# Substitutions at the interface between an antibody Fv and a carrier domain-containing protein

The target is a carrier domain-containing protein from Streptosporangiaceae: MVRERLAAMVASASDGAVTAEEAMAAAVPLSALGITSLAQMRLIDAVENEFEVEIDLAGDGFELLDDLDVLERYIKAHRSDS

The starting Fv, numbered sequentially along each chain, is: VH: QVQLKQSDAELVKPGASVKISCKASGYTFTDRFIHWVKQKPEQGLDWIGYIAPKNGNTKYNEKFKDKVTLTADKSSSTASMHLNSLTSEDSAVYFCKRISGAAEYWGQGTTLTVSS VL: DILMTQSHKFMSTSVGDRVSITCKASQDISVSLAWYQQKPGRSPKVLIYSGSLRYTGVPDRFTGSGSGTDFTLTISNVQSEDLTDYFCQQKYSEVRTFGVGTKLELK

Predicted structure:
């Protein structure tokens, strides 16, 4: 499932500072769990490559990365031909 | 270092077609979309559309969908913009660009002159 | 489409001055706005994104502010190399649109 894959990407991008389980269960923005700016950039790269989407931070903002449900909806809306 | 190298300036007659190319280097070509932008003096910039080189998917500004066709060649790391049925309104500088996070990398621009 | 209006096509200033360039959106775009600098014969370069965030390597004298519909690029202590063109771009909608630009000239 997309959400579970995203949680694994968070864990990989953060070198385990936030585990996949912590990301799946998060009740706060992921940035509040201590994700560094470097981990956020790694997450962007992983998402873009896995799902064939483009994340433009100047338009989409860092908040897109804070909530896996929001990010999943973004991916589903932008990976299909529209 | 990321570089987008565009093809040389073109002088063409009305009614002709032209291809403007954008060769990428310094990154994996299929990892990023290539966007195209038109700039006319004193009329500003228009976003034309993008191509996703990995799968060939495109998105066009409705204003350009009947004028422009975007393609990408993975083997040469080159995105191309094809303009058809040229008129003087197509005379402009055309840029390719890619985005990574908040960073933007622009080609040097290609000047197209359509002259009767 | 979202119309981006830069009310002054030309602005005159002197080296060392403070100048503010404005951009107005035809609808609320939150902070989804970038400012670009473009020198003659060159491609645009990003100065400010998300309304107020300076891009890497951009001098502190460039400041972006605003949200919603009204945005400002302020240049404090203007330098001679700053006397060039500035554009805003909204990134709120998928169809990106730009202001027509403001040329900053020597008074």
């Amino acid at each position: 499932m997309v959400r579970e894959r995203l949680a694994a990407m968070v864990a990989s991008a953060s070198d385990g500072a936030v585990t996949a389980e912590e990301a799946m269960a998060a009740a706060v923005p992921l940035s509040a769990l201590g994700i560094t700016s470097l981990a956020q950039m790694r997450l962007i790269d992983a998402v873009e490559n896995e799902f064939e989407v483009e994340i433009d931070l100047a338009g989409d903002g860092f908040e897109l990365l804070d909530d896996l449900d929001v990010l999943e909806r973004y991916i589903k809306a932008h990976r299909s031909d529209s | 270092q990321v570089q987008l190298k565009q093809s040389d300036a073109e002088l063409v007659k009305p009614g002709a077609s032209v291809k403007i190319s954008c060769k990428a280097s310094g990154y994996t070509f299929t990892d990023r979309f290539i966007h195209w932008v038109k700039q006319k003096p004193e009329q500003g910039l228009d976003w034309i559309g993008y191509i996703a080189p990995k799968n060939g998917n495109t998105k066009y500004n409705e204003k350009f969908k009947d004028k422009v066709t975007l393609t990408a060649d993975k083997s040469s790391s080159t995105a191309s913009m094809h303009l058809n049925s040229l008129t003087s309104e197509d005379s402009a500088v055309y840029f390719c660009k890619r985005i990574s996070g908040a960073a933007e990398y622009w080609g040097q621009g290609t000047t197209l002159t359509v002259s009767s | 489409d979202i119309l981006m209006t830069q009310s002054h096509k030309f602005m005159s200033t002197s080296v060392g001055d403070r100048v503010s360039i404005t951009c107005k959106a035809s609808q609320d775009i939150s902070v989804s706005l970038a400012w670009y600098q473009q020198k003659p014969g060159r491609s645009p370069k990003v100065l400010i994104y998300s309304g107020s965030l300076r891009y890497t390597g951009v001098p502190d004298r460039f400041t972006g502010s605003g949200s919603g519909t009204d945005f400002t690029l302020t240049i404090s202590n203007v330098q001679s190399e700053d006397l060039t063109d500035y554009f805003c771009q909204q990134k709120y909608s998928e169809v990106r649109t730009f202001g027509v630009g403001t040329k900053l000239e020597l008074k």

All structures and binding outcomes described here come from computation, and none has been measured.

## The heavy-chain loops CDR-H3 and CDR-H2

In round 1, H:G101D yields a binder predicted to grip the target far less firmly than the starting design, which remains the incumbent. (H: and L: mark the heavy and light chains; target residues have no prefix.) H:G101 in CDR-H3 forms a backbone-to-backbone hydrogen bond with L57, whereas the variant cannot be placed reliably on the target. So close an approach probably leaves little room for a side chain, especially an acidic one near D56.

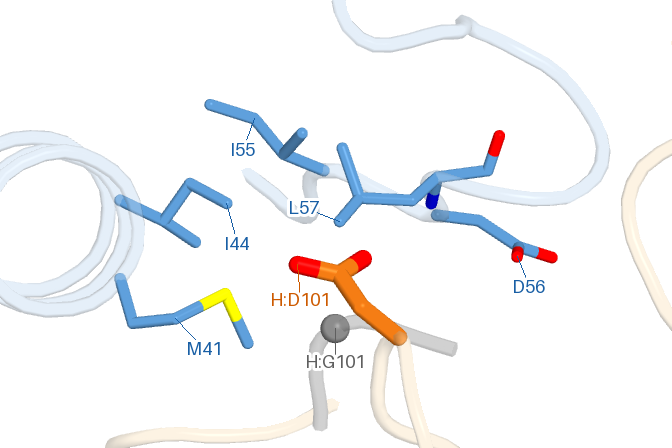
H:G101D is overlaid on the earlier pose near M41, I44, I55, D56 and L57, with the old side chain gray, the new one orange and target residues blue. Each close-up shows one of several predicted models, with close polar atoms joined by dashes; a bond that most other predictions lack is treated as absent in the text.

Round 2 flags H:S100Y as a tighter predicted binder than the incumbent, and the substitution is kept. The serine has no stable partner, but the tyrosine lies against M41 and D45 and hydrogen-bonds to D45. The gain plausibly comes from reaching a helical surface that serine is too short to cover.

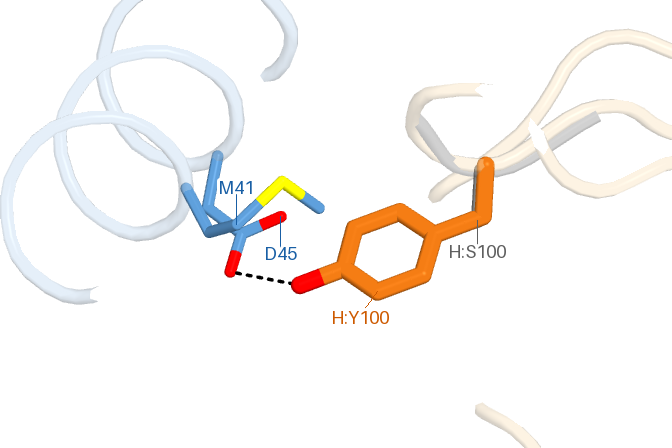
H:S100Y is shown with target residues M41 and D45.

Of the incumbent and the H:N55S variant of round 3, the better predicted binder is the variant, which takes its place. In CDR-H2, the asparagine's hydrogen bond to S80 gives way to backbone and side-chain hydrogen bonds from serine to E52. H:A52 now rests against E52 and H:N57 bonds to E52 and S80, while H:K54 loses its packing and salt bridge with E52 and H:F33 leaves S80. The smaller residue seems to let the loop settle around E52, outweighing the lost charge pair.

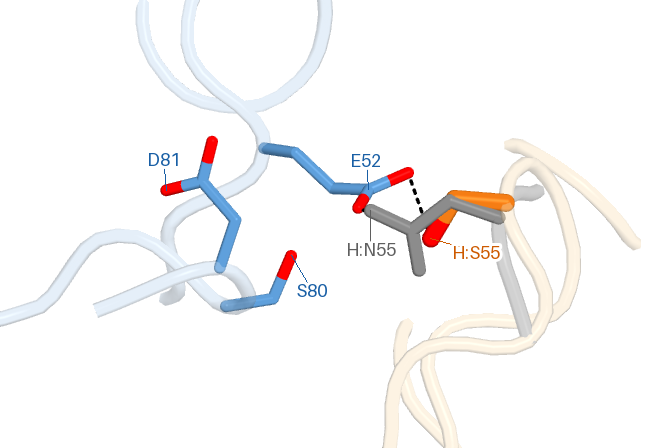
H:N55S is shown with target residues E52, S80 and D81.

Round 4 enters H:I99E as a large predicted regression from the incumbent. The isoleucine in CDR-H3 lies against E54 and D56, and with glutamate no dependable binding mode emerges. A third carboxylate beside these two would probably be repelled, and isoleucine stays.

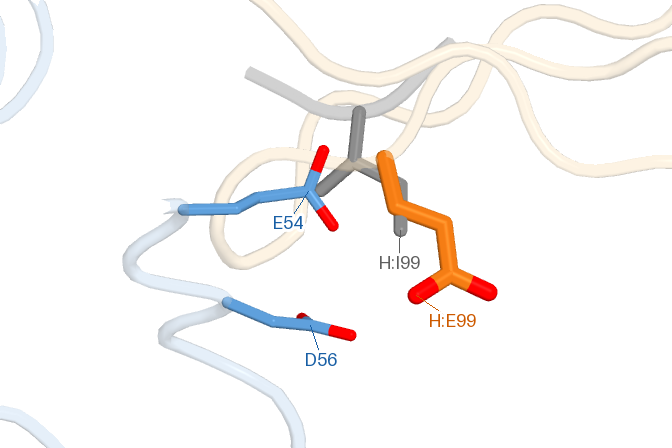
H:I99E is overlaid on the earlier pose beside target residues E54 and D56.

In round 5, modelling places H:A103Q about level with the incumbent. Neither residue engages the target consistently, which may explain the tolerance of this CDR-H3 position. Alanine is retained.

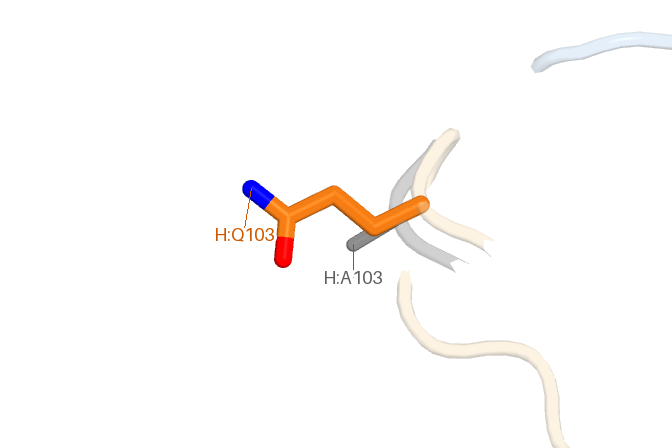
H:A103Q is shown with no target residue near enough to draw.

In round 6, H:N57P/H:G101D yields a binder expected to hold the target much less firmly than the incumbent, and both substitutions are dropped. H:N57 hydrogen-bonds to E52 and S80, and H:G101 to L57, but the variant's placement is too uncertain to assign contacts. Round 1 suggests that the aspartate alone could account for the loss. Proline would also remove the asparagine's hydrogen-bonding amide, although its cost cannot be separated here.

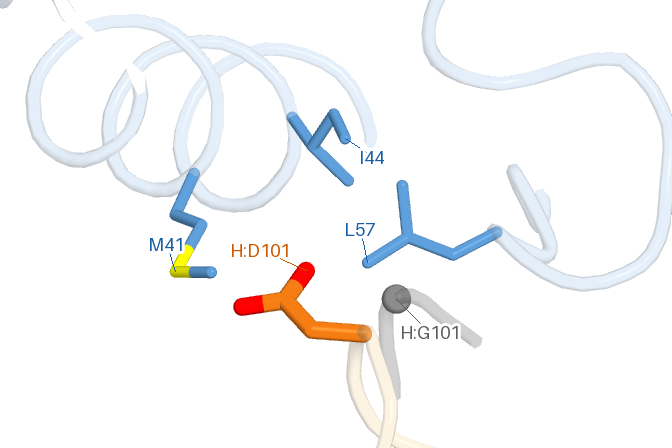
H:G101D is shown with target residues M41, I44 and L57.

Round 7 marks H:Y100R as probably indistinguishable from the incumbent in predicted binding, so tyrosine remains. Arginine preserves the contact with M41 and replaces the packing and hydrogen bond at D45 with a salt bridge, while H:D31 comes to rest on N49. Either long side chain can apparently cover M41 and offer D45 a polar partner.

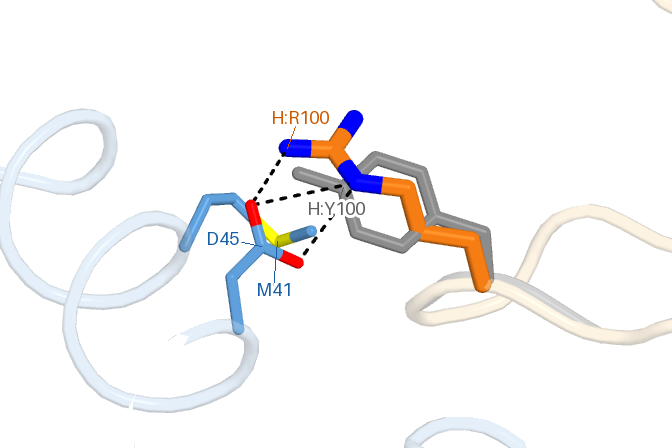
H:Y100R is shown with target residues M41 and D45.

## The light chain opposite D56, A58 and G59

Between the incumbent and the L:K91T variant of round 8, the prediction favors the incumbent. L:K91 in CDR-L3 lies along D56, A58 and G59 and forms a salt bridge with D56. Threonine still touches G59 and hydrogen-bonds to the backbone of A58, but it gives up D56. The loss occurs even though the like charges of H:E104 and D56 are no longer close, which suggests that the salt bridge matters.

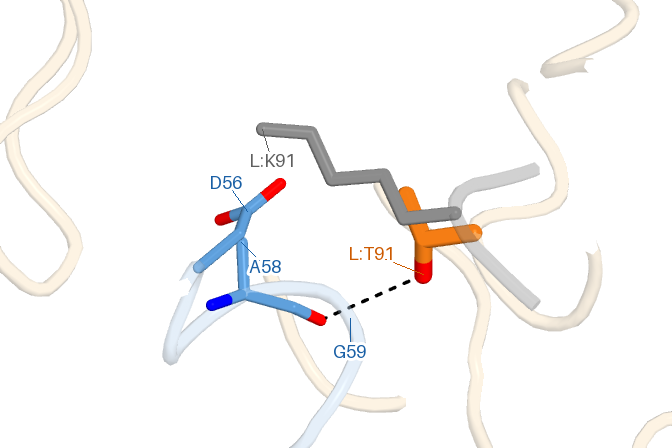
L:K91T is shown with target residues D56, A58 and G59.

Round 9 registers L:Y49D as a severe computed regression, and the incumbent stands. This framework position touches A58 with either side chain, and the only contact lost is the packing of H:Y100 against D45, so the contacts do not explain the size of the effect. Replacing a broad aromatic ring with a negative charge near an acidic target is a possible cause.

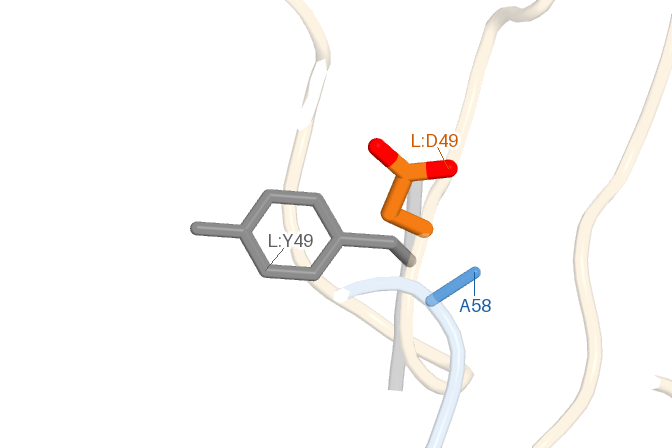
L:Y49D is shown with target residue A58.

## The L57, A58 and F62 patch and the surrounding loops

In round 10, computation places H:D31N/H:A102L above the incumbent, and both substitutions are carried forward. Alanine in CDR-H3 only grazes L57 and A58, whereas leucine sits against both and reaches F62. In CDR-H1, H:N31 firms up a marginal contact with N49 and removes a negative charge. H:Y100 gains I44 and trades its hydrogen bond to D45 for one to the M41 backbone, while the bonds from H:N57 to E52 and from L:S50 to A58 disappear. Hydrophobic burial and reduced repulsion are both plausible contributors, and this round cannot apportion the credit.

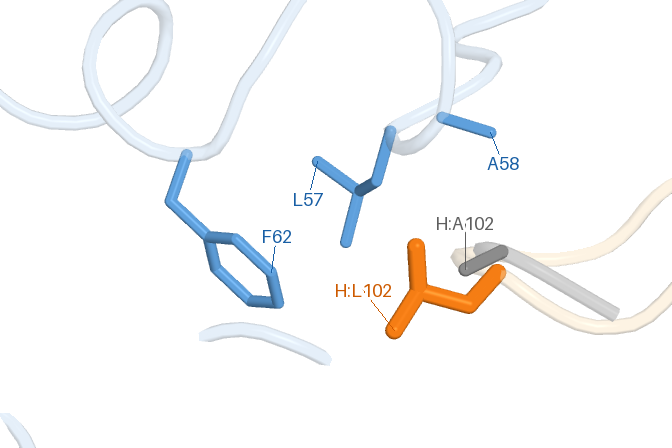
H:A102L is shown with target residues L57, A58 and F62.

In round 11, H:L102F/L:R96H gives a binder modelled to grip less firmly than the incumbent, and it is set aside. Phenylalanine keeps L57 and F62 but loses A58, and histidine in CDR-L3 offers no lasting contact in place of the arginine's salt bridge to D56. H:Y100 also loses I44 and its bond to M41, although L:S50 regains its bond to A58. Either a poorer fit of the ring or the missing charge could be responsible.

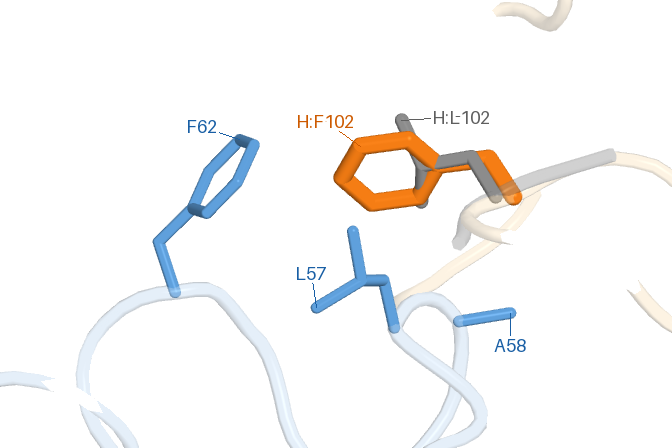
H:L102F is shown with target residues L57, A58 and F62.

Round 12 flags H:L102H as a looser predicted binder than the incumbent, so leucine stays. Histidine touches L57 and A58 but not F62, and H:Y100 again loses I44 and its bond to M41. New hydrogen bonds from H:Y100 to D45 and from L:S50 to A58 do not compensate. This single substitution shows that the position matters in its own right, probably because the patch prefers a nonpolar partner.

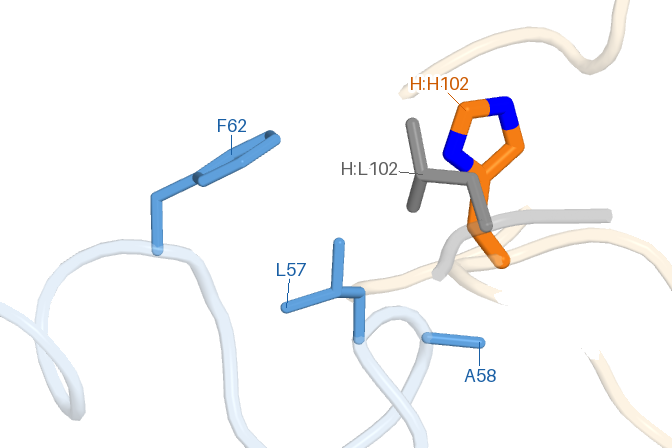
H:L102H is shown with target residues L57, A58 and F62.

Of the incumbent and the L:S50I variant of round 13, neither is predicted to bind appreciably better, and serine is kept. In CDR-L2, serine merely brushes A58, while isoleucine lies against A58 and G59. The added contact brings no evident benefit, for reasons the contacts alone do not reveal.

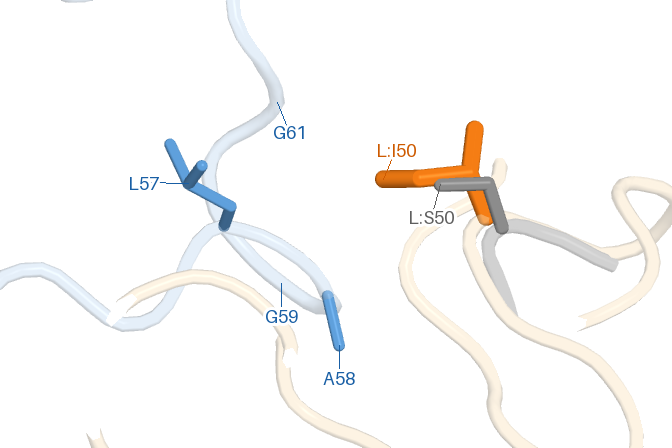
L:S50I is shown with target residues L57, A58, G59 and G61.

Round 14 enters H:K59Y/L:K91R as essentially unchanged in predicted binding, and the incumbent is retained. Tyrosine in CDR-H2 forfeits the lysine's contacts with S80 and S82, while arginine keeps the D56 salt bridge and the A58 contact but leaves G59. Elsewhere, H:N57 switches from S80 to E52, H:I99 loses D56, and hydrogen bonds form from H:Y100 to D45 and from L:E94 to target residue H78. The conserved positive charge may suffice, although opposing effects could also cancel.

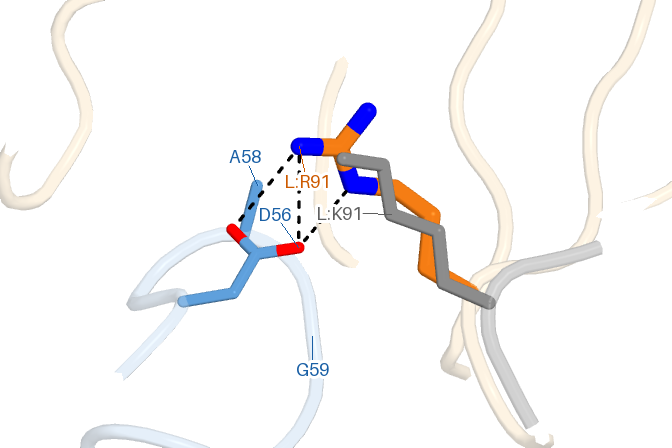
L:K91R is shown with target residues D56, A58 and G59.

In round 15, the prediction puts H:L102A/L:R96K below the incumbent, and neither substitution is adopted. Alanine loses F62 and scarcely reaches L57 and A58, and lysine, despite its charge, does not maintain the arginine's salt bridge to D56. H:N31 slips from N49, H:Y100 exchanges I44 and its M41 bond for a bond to D45, and L:S50 bonds to A58 again. Lost nonpolar packing and lost charge pairing may both contribute.

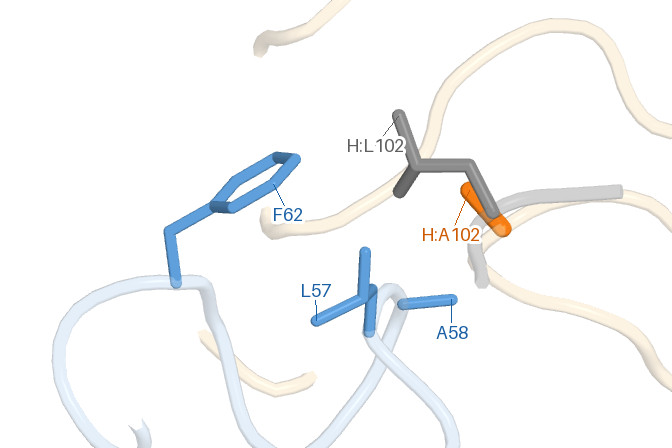
H:L102A is shown with target residues L57, A58 and F62.

## The interface as a whole

The best design overall is that of round 10, which carries H:D31N/H:N55S/H:S100Y/H:A102L and is predicted, with a confidently modelled interface, to bind far better than the start.

Its sequence is: VH: QVQLKQSDAELVKPGASVKISCKASGYTFTNRFIHWVKQKPEQGLDWIGYIAPKSGNTKYNEKFKDKVTLTADKSSSTASMHLNSLTSEDSAVYFCKRIYGLAEYWGQGTTLTVSS VL: DILMTQSHKFMSTSVGDRVSITCKASQDISVSLAWYQQKPGRSPKVLIYSGSLRYTGVPDRFTGSGSGTDFTLTISNVQSEDLTDYFCQQKYSEVRTFGVGTKLELK

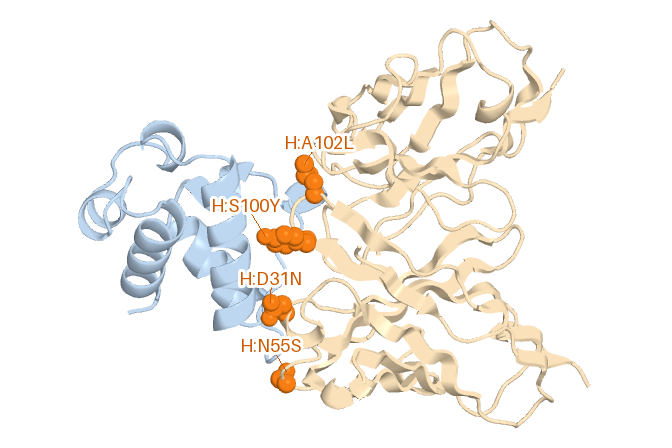
The final complex is shown with the target pale blue, the binder pale orange and the side chains that differ from the start as orange spheres.

The predictions favor a binder that covers the target's nonpolar patches while supplying partners for its acidic residues. In CDR-H3, this means isoleucine at H:99, a long side chain such as tyrosine or arginine at H:100 over M41, glycine at H:101 against the L57 backbone, and leucine at H:102 reaching F62. In CDR-H2, serine at H:55 is preferred to asparagine beside E52. The light chain is best served by tyrosine at L:49 and by positive charges facing D56: lysine or perhaps arginine at L:91, and arginine at L:96. The evidence for L:R96, like that for H:N31, comes only from paired substitutions. H:R32, paired with D45 and E48, and H:F33 and H:H35, against E54, also carry the modelled interface but are untested.

The predictions argue most strongly against new acidic residues at H:99, H:101 and L:49, and more moderately against histidine at H:102 or threonine at L:91. Extra bulk at H:103 or L:50 is tolerated but brings no expected gain.